# Designing a minibinder against a bacterial cupin

The target is a bacterial protein containing a Cupin 2 conserved barrel domain, and the sequence here may be only one domain of it.

Target sequence: MIEQIYELSTRDEKVIEKIIQDENIHYNHMILRKNDDLPEHYSNSTVYMTVVRGMLSIGLNDQIVRQYDRGTLLKIPKNTKMNVKNLSDNVLELIVVKSPAPSK

Starting minibinder, 88 residues: SDKEKLAAMMKAVKAMFKELSFFEKKAPGPALKAPQALLRTNLKILRKKIEKGEVKKAEAYLKEVVPLAAKVFSDSMEYLRTGKVKNQ

The site combines the target's strand residues M55, S57, Q67 and D69 with nearby loops, including D62 to V65 and L87 to N90. The binder's second helix reaches from target D89 to V65, while its third helix lies against target I64.

All effects on binding described here, like the structures behind them, are computed estimates that await experimental testing. Each mutant is built from and compared with the reference, the best design so far.

## Helix 2 along the target's V65 and Q67

The first mutant is A34L/N42R. Binder A34 rests on target S88 and makes a backbone hydrogen bond to Q67, while binder N42 lies against target V65 and hydrogen-bonds to its backbone. The pair appears highly detrimental to predicted binding and is dropped. The mutant cannot be placed reliably on the target. Both new side chains are larger, so crowding at either position is plausible.

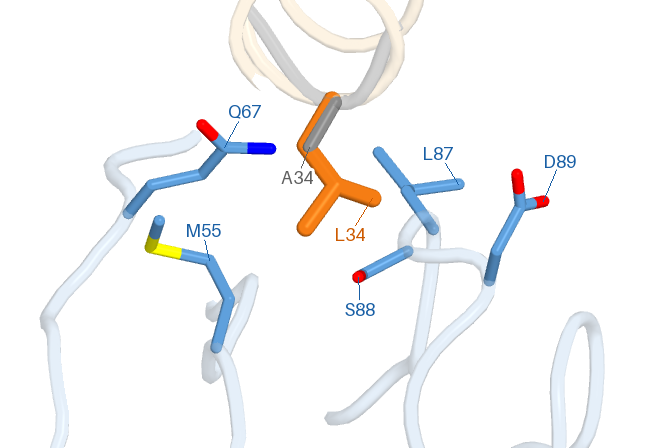
A34L, overlaid on the reference pose, with the old side chain in gray, the new one in orange and target M55, Q67, L87, S88 and D89 in blue. These views use one predicted model apiece and draw its polar contacts as dashes; the discussion ignores those that don't recur across predictions.

P35W replaces a proline that only grazes target Q67. After this substitution, predicted affinity is higher, and the mutant becomes the reference. The tryptophan packs against Q67, although binder A34 loses its hydrogen bond there. The broad ring probably covers surface that proline leaves open, and removing a proline may also suit the helix.

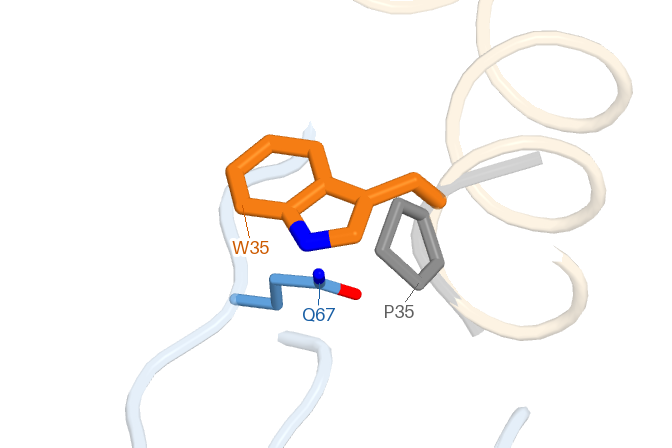
P35W beside target Q67.

N42K/L68Y changes the asparagine that contacts target I64 and bonds to the V65 backbone, plus a leucine that brushes target I64. With both substitutions, the complex is expected to form far less readily, so the reference stays. No dependable bound structure emerges to show which is responsible.

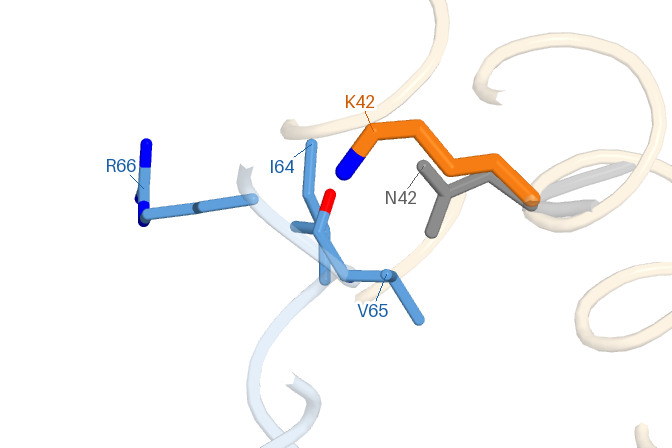
N42K, overlaid on the reference pose, near target I64, V65 and R66.

## Around the target's D62 to R66

In K49R/Y61F, the original lysine hardly reaches target D62, and the tyrosine sits on target I64. The pair appears inconsequential for predicted binding and is not kept. Binder R49 gains a salt bridge and a backbone hydrogen bond with D62, to no evident net benefit. Binder F61 still covers I64, suggesting that the tyrosine's hydroxyl is dispensable.

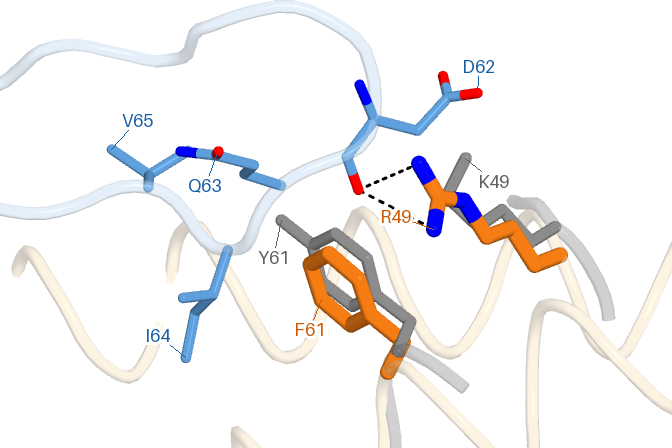
Y61F and K49R alongside target D62, Q63, I64 and V65.

L38V/E64D shortens two side chains. Binder L38 spans target V65, R66, Q67 and L87, while binder E64 touches target I64 and forms a salt bridge with R66. Computed affinity is higher, making this the new reference. Binder V38 keeps Q67 and L87, D64 keeps I64 but loses the salt bridge, and W35 now reaches target M55. The smaller side chains may let the helix settle differently, though neither can be credited alone.

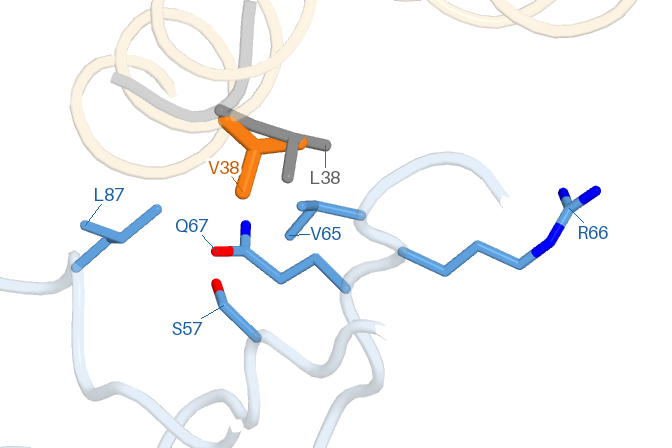
L38V among target S57, V65, R66, Q67 and L87.

## The M55 and Q67 patch, and a position off the interface

A34N/W35P alters the alanine lying on target M55 and S88 and the tryptophan lying on target M55 and Q67. This complex is predicted to form much less readily, and the mutant is discarded. Binder N34 retains only S88, and the proline scarcely meets Q67. Uncovering the hydrophobic M55 is a likely part of the cost.

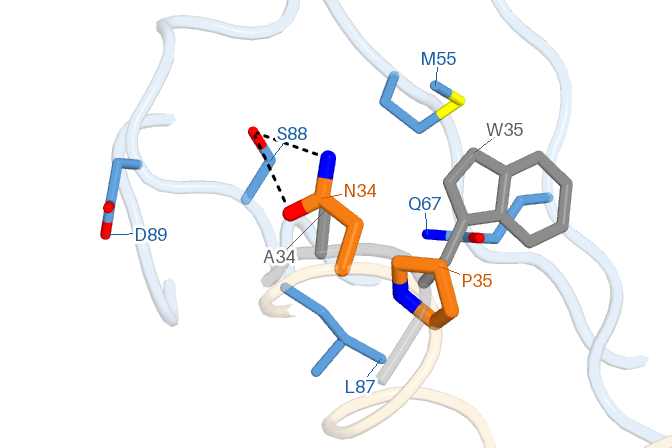
A34N and W35P with target M55, Q67, L87, S88 and D89.

L62F changes a helix 3 leucine with no persistent target contact. It appears neutral for modelled binding and is not retained. The phenylalanine makes no lasting contact either, which probably explains the indifference.

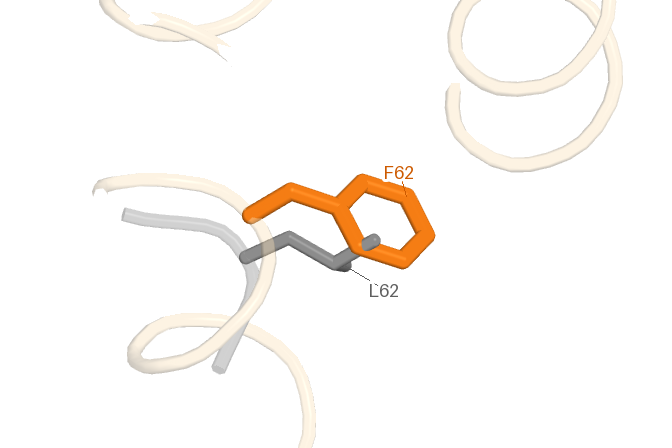
L62F, with no target residue close enough to draw.

W35S/V38N puts polar residues in place of the tryptophan on target M55 and Q67 and the valine on target Q67 and L87. Predicted affinity falls, and the reference stands. Binder N38 contacts target V65 and Q67 and bonds to the V65 backbone, and binder A34 regains its bond to Q67, but the serine only skims Q67. The added hydrogen bonds apparently fail to repay the lost packing, perhaps because polar groups must shed water to make them.

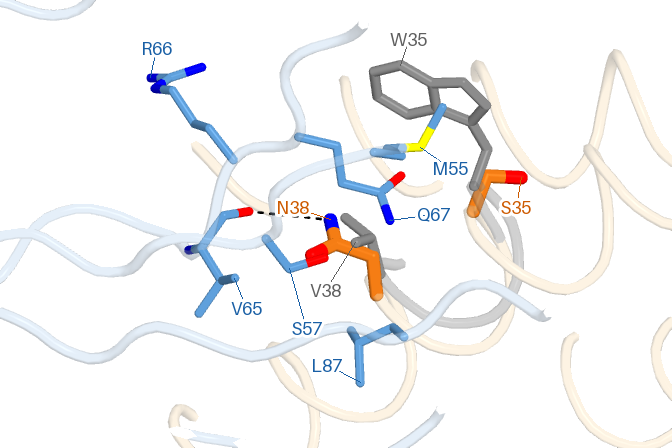
V38N and W35S facing target M55, V65, Q67 and L87.

## The L87 and I64 flanks

A34N/A37L enlarges two binder alanines, the first against target M55 and S88, the second just reaching target L87. The complex is expected to form less readily, so both alanines stay. Binder N34 hydrogen-bonds to S88, but L37 adds little contact. Binder W35 and V38 lose target M55 and L87 respectively, as though the extra bulk shifts the helix.

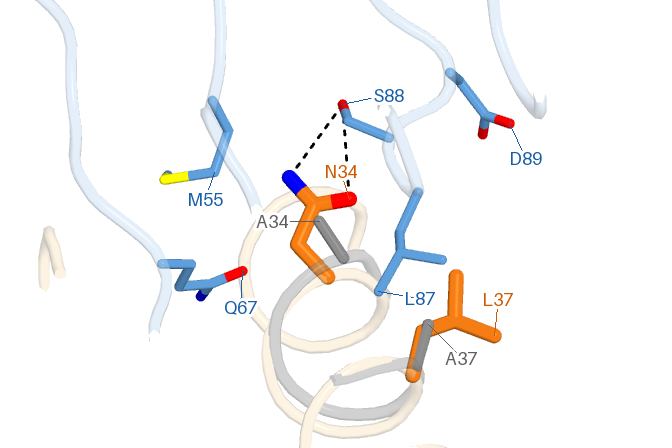
A34N and A37L near target M55, Q67, L87 and S88.

In I45M/Y61I, the original isoleucine grazes target V65 and the tyrosine covers target I64. The combination appears very harmful to predicted binding and is set aside. Binder M45 reaches I64 and binder D64 pairs with target R66, but I61 nearly loses touch with I64. Loss of the aromatic ring is a reasonable suspect, although it is not tested alone.

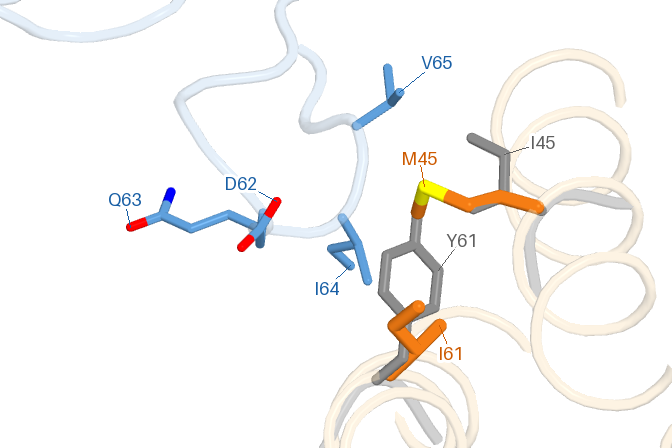
Y61I and I45M beside target D62 through V65.

A37L by itself replaces the alanine at the edge of target L87. Modelled affinity is lower, and the reference is unchanged. Here the leucine does pack against L87, so the contacts do not explain the loss. Since A34N/A37L suffers similarly, its decline need not come from A34N.

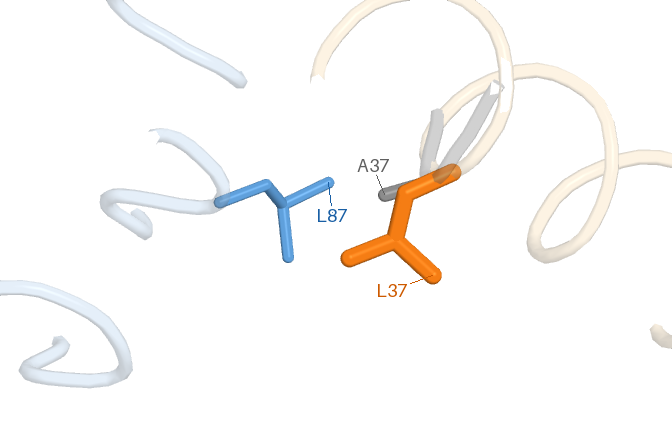
A37L next to target L87.

N42L/L68Y replaces the asparagine bonded to the target's V65 backbone and a leucine lightly touching target I64 and V65. The complex is predicted to form far less readily, and the pair is rejected. There is no trustworthy pose to inspect. A leucine side chain cannot supply the hydrogen bond, but the bulky tyrosine could also contribute.

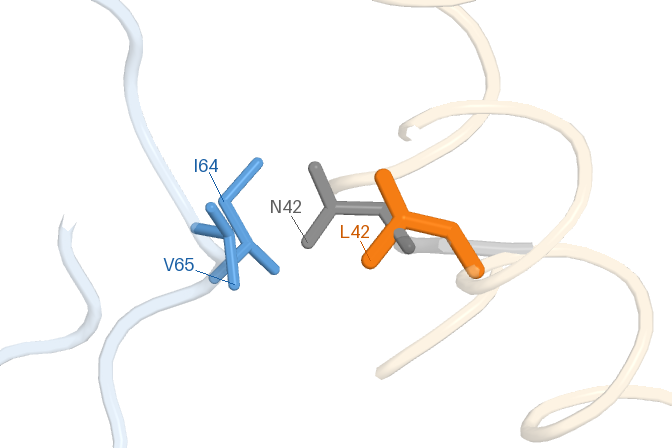
N42L with target I64 and V65.

W35S/A37Y removes the ring lying on target M55 and Q67 and adds one where alanine brushes target L87. The exchange appears strongly detrimental to computed binding and goes no further. The serine hydrogen-bonds to Q67 and the tyrosine rests on L87, but binder V38 loses L87. The likely costs of shrinking position 35 and enlarging position 37 seem to add up.

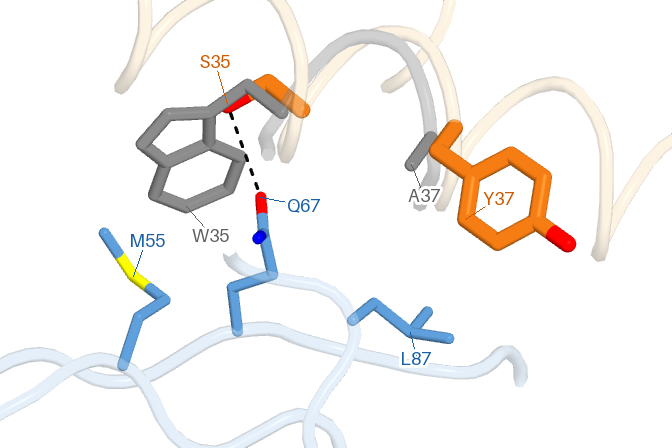
W35S and A37Y opposite target M55, Q67 and L87.

## From the D89 loop back to I64

K33R/Y61V changes the lysine salt-bridged to target D89 and the tyrosine on target I64. Afterward, predicted affinity is much lower, so neither is kept. The arginine preserves the bridge and binder D64 gains one with target R66, but the valine hardly reaches I64. Like isoleucine, it is probably too short to stand in for a ring.

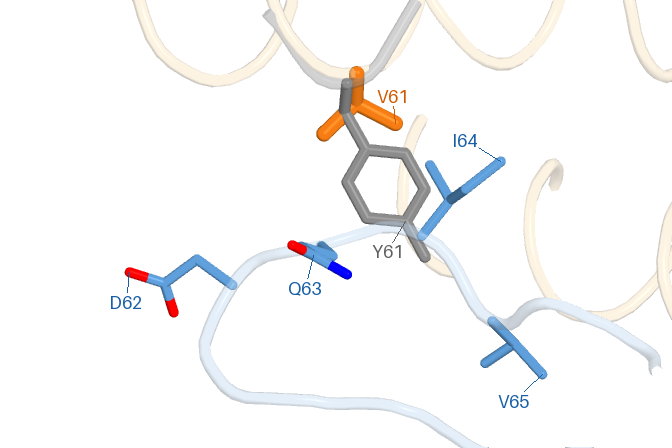
Y61V near target D62, Q63, I64 and V65.

K33R alone swaps just the lysine paired with target D89. The complex is expected to form about as readily, and the reference keeps its lysine. Either positive side chain makes the salt bridge, which points to Y61V as the source of the preceding loss.

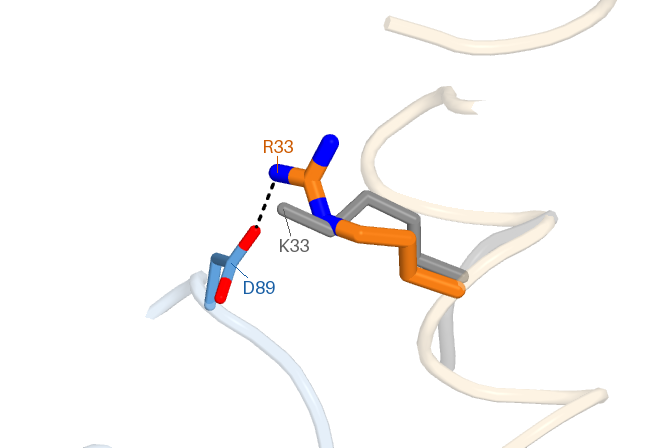
K33R beside target D89.

A34L/A37Q replaces the alanine on target M55 and S88 and the one bordering target L87. The pair appears very damaging to predicted binding and is dropped. Binder L34 touches all three, and binder K49, K57 and Y61 gain contacts with target D62. However, Q37 adds little, and binder W35 and V38 again lose M55 and L87. Larger residues here may tilt the binder away from its more useful packing.

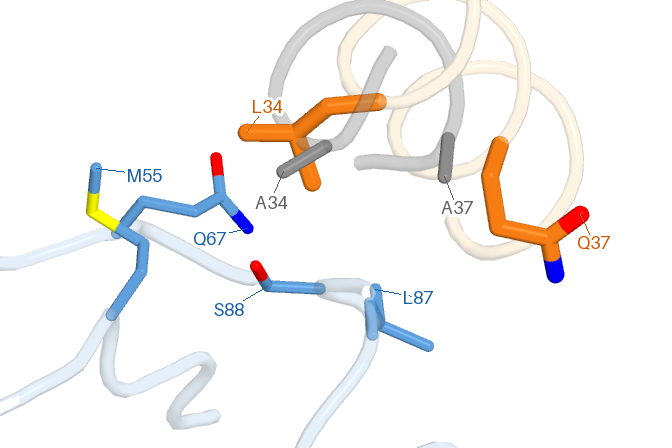
A34L and A37Q with target M55, Q67, L87 and S88.

K33V/N42L puts hydrophobic residues in place of the lysine paired with target D89 and the asparagine bonded to target V65. Computed affinity drops sharply, leaving the reference in place. The bound arrangement is uncertain, but neither new side chain can make its predecessor's polar interaction.

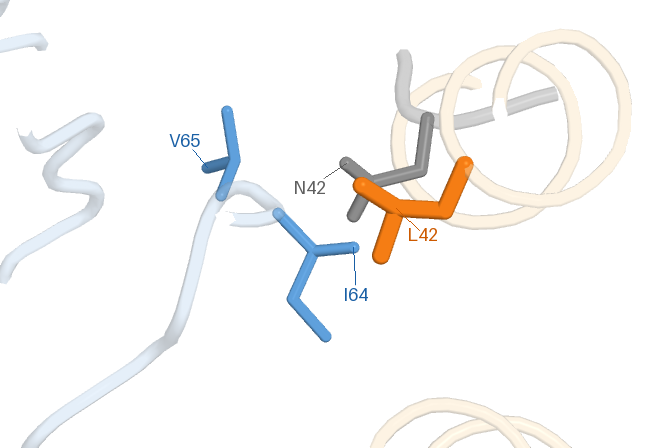
N42L near target I64 and V65.

N42D/D64G changes that same hydrogen-bonding asparagine and the aspartate resting on target I64. The complex is predicted to form much less readily, and the mutant is not kept. Binder D42 still shows a bond to the target's V65 backbone and touches I64 and V65, while glycine offers I64 almost nothing. Burying a charge may be costly, and glycine may loosen helix 3, but the two effects cannot be separated.

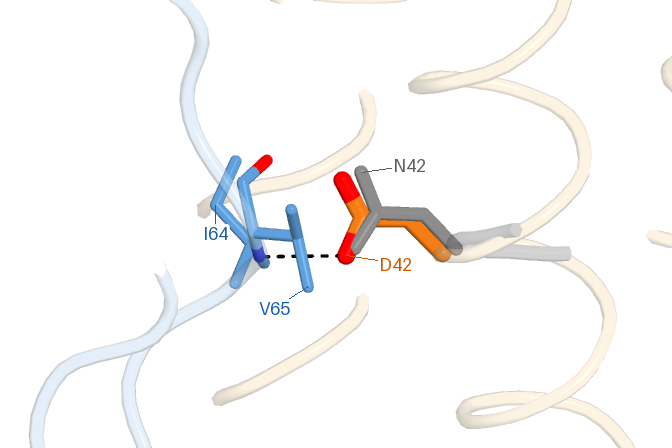
N42D alongside target I64 and V65.

P30A/V65L replaces a binder proline with no stable target contact and a binder valine that only skims target I64. The pair appears beneficial to predicted binding and becomes the reference. Binder L65 now packs against I64 as D64 gives up that contact, and binder A30 lightly touches target S88, D89 and N90. Better hydrophobic cover, a more regular helix 2, or both could account for the gain.

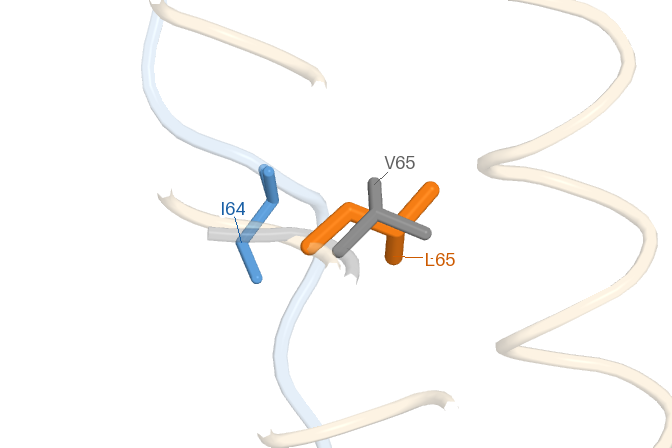
Binder substitution V65L beside target I64.

## The interface as a whole

The best design carries P30A/P35W/L38V/E64D/V65L. It is predicted to bind far better than the starting design, and its interface is modelled with confidence.

Final sequence: SDKEKLAAMMKAVKAMFKELSFFEKKAPGAALKAWQAVLRTNLKILRKKIEKGEVKKAEAYLKDLVPLAAKVFSDSMEYLRTGKVKNQ

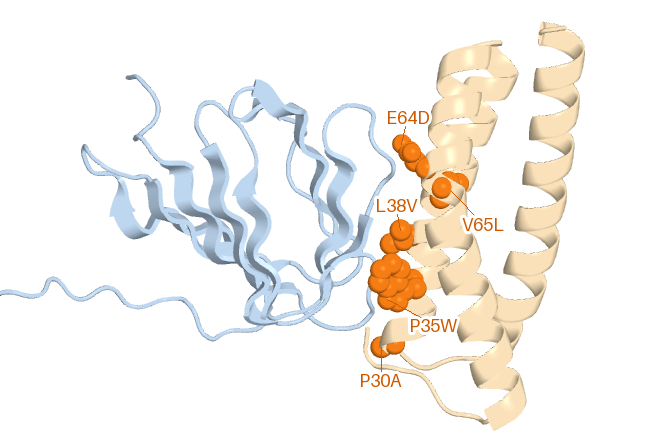
The final complex, with the target in pale blue, the binder in pale orange and side chains that differ from the start as orange spheres.

On the binder's second helix, the predictions favor tryptophan at 35 over target M55 and Q67, next to a compact hydrophobic residue at 38 against target V65, Q67 and L87. They favor alanine at 37, facing L87, and probably at 34, facing M55 and S88. Binder N42 offers a neutral hydrogen bond to the target's V65 backbone, and every mutant replacing it fares far worse, though each carries a second substitution. Lysine or arginine at 33 pairs with target D89.

On the third helix, the predictions favor surrounding target I64 with hydrophobic groups: an aromatic ring at 61 and, on less direct evidence, leucines at 65 and 68. They argue against short branched residues at 61, added bulk at 34 and 37, and giving up packing on the target's M55, I64 or L87 in exchange for extra hydrogen bonds or salt bridges.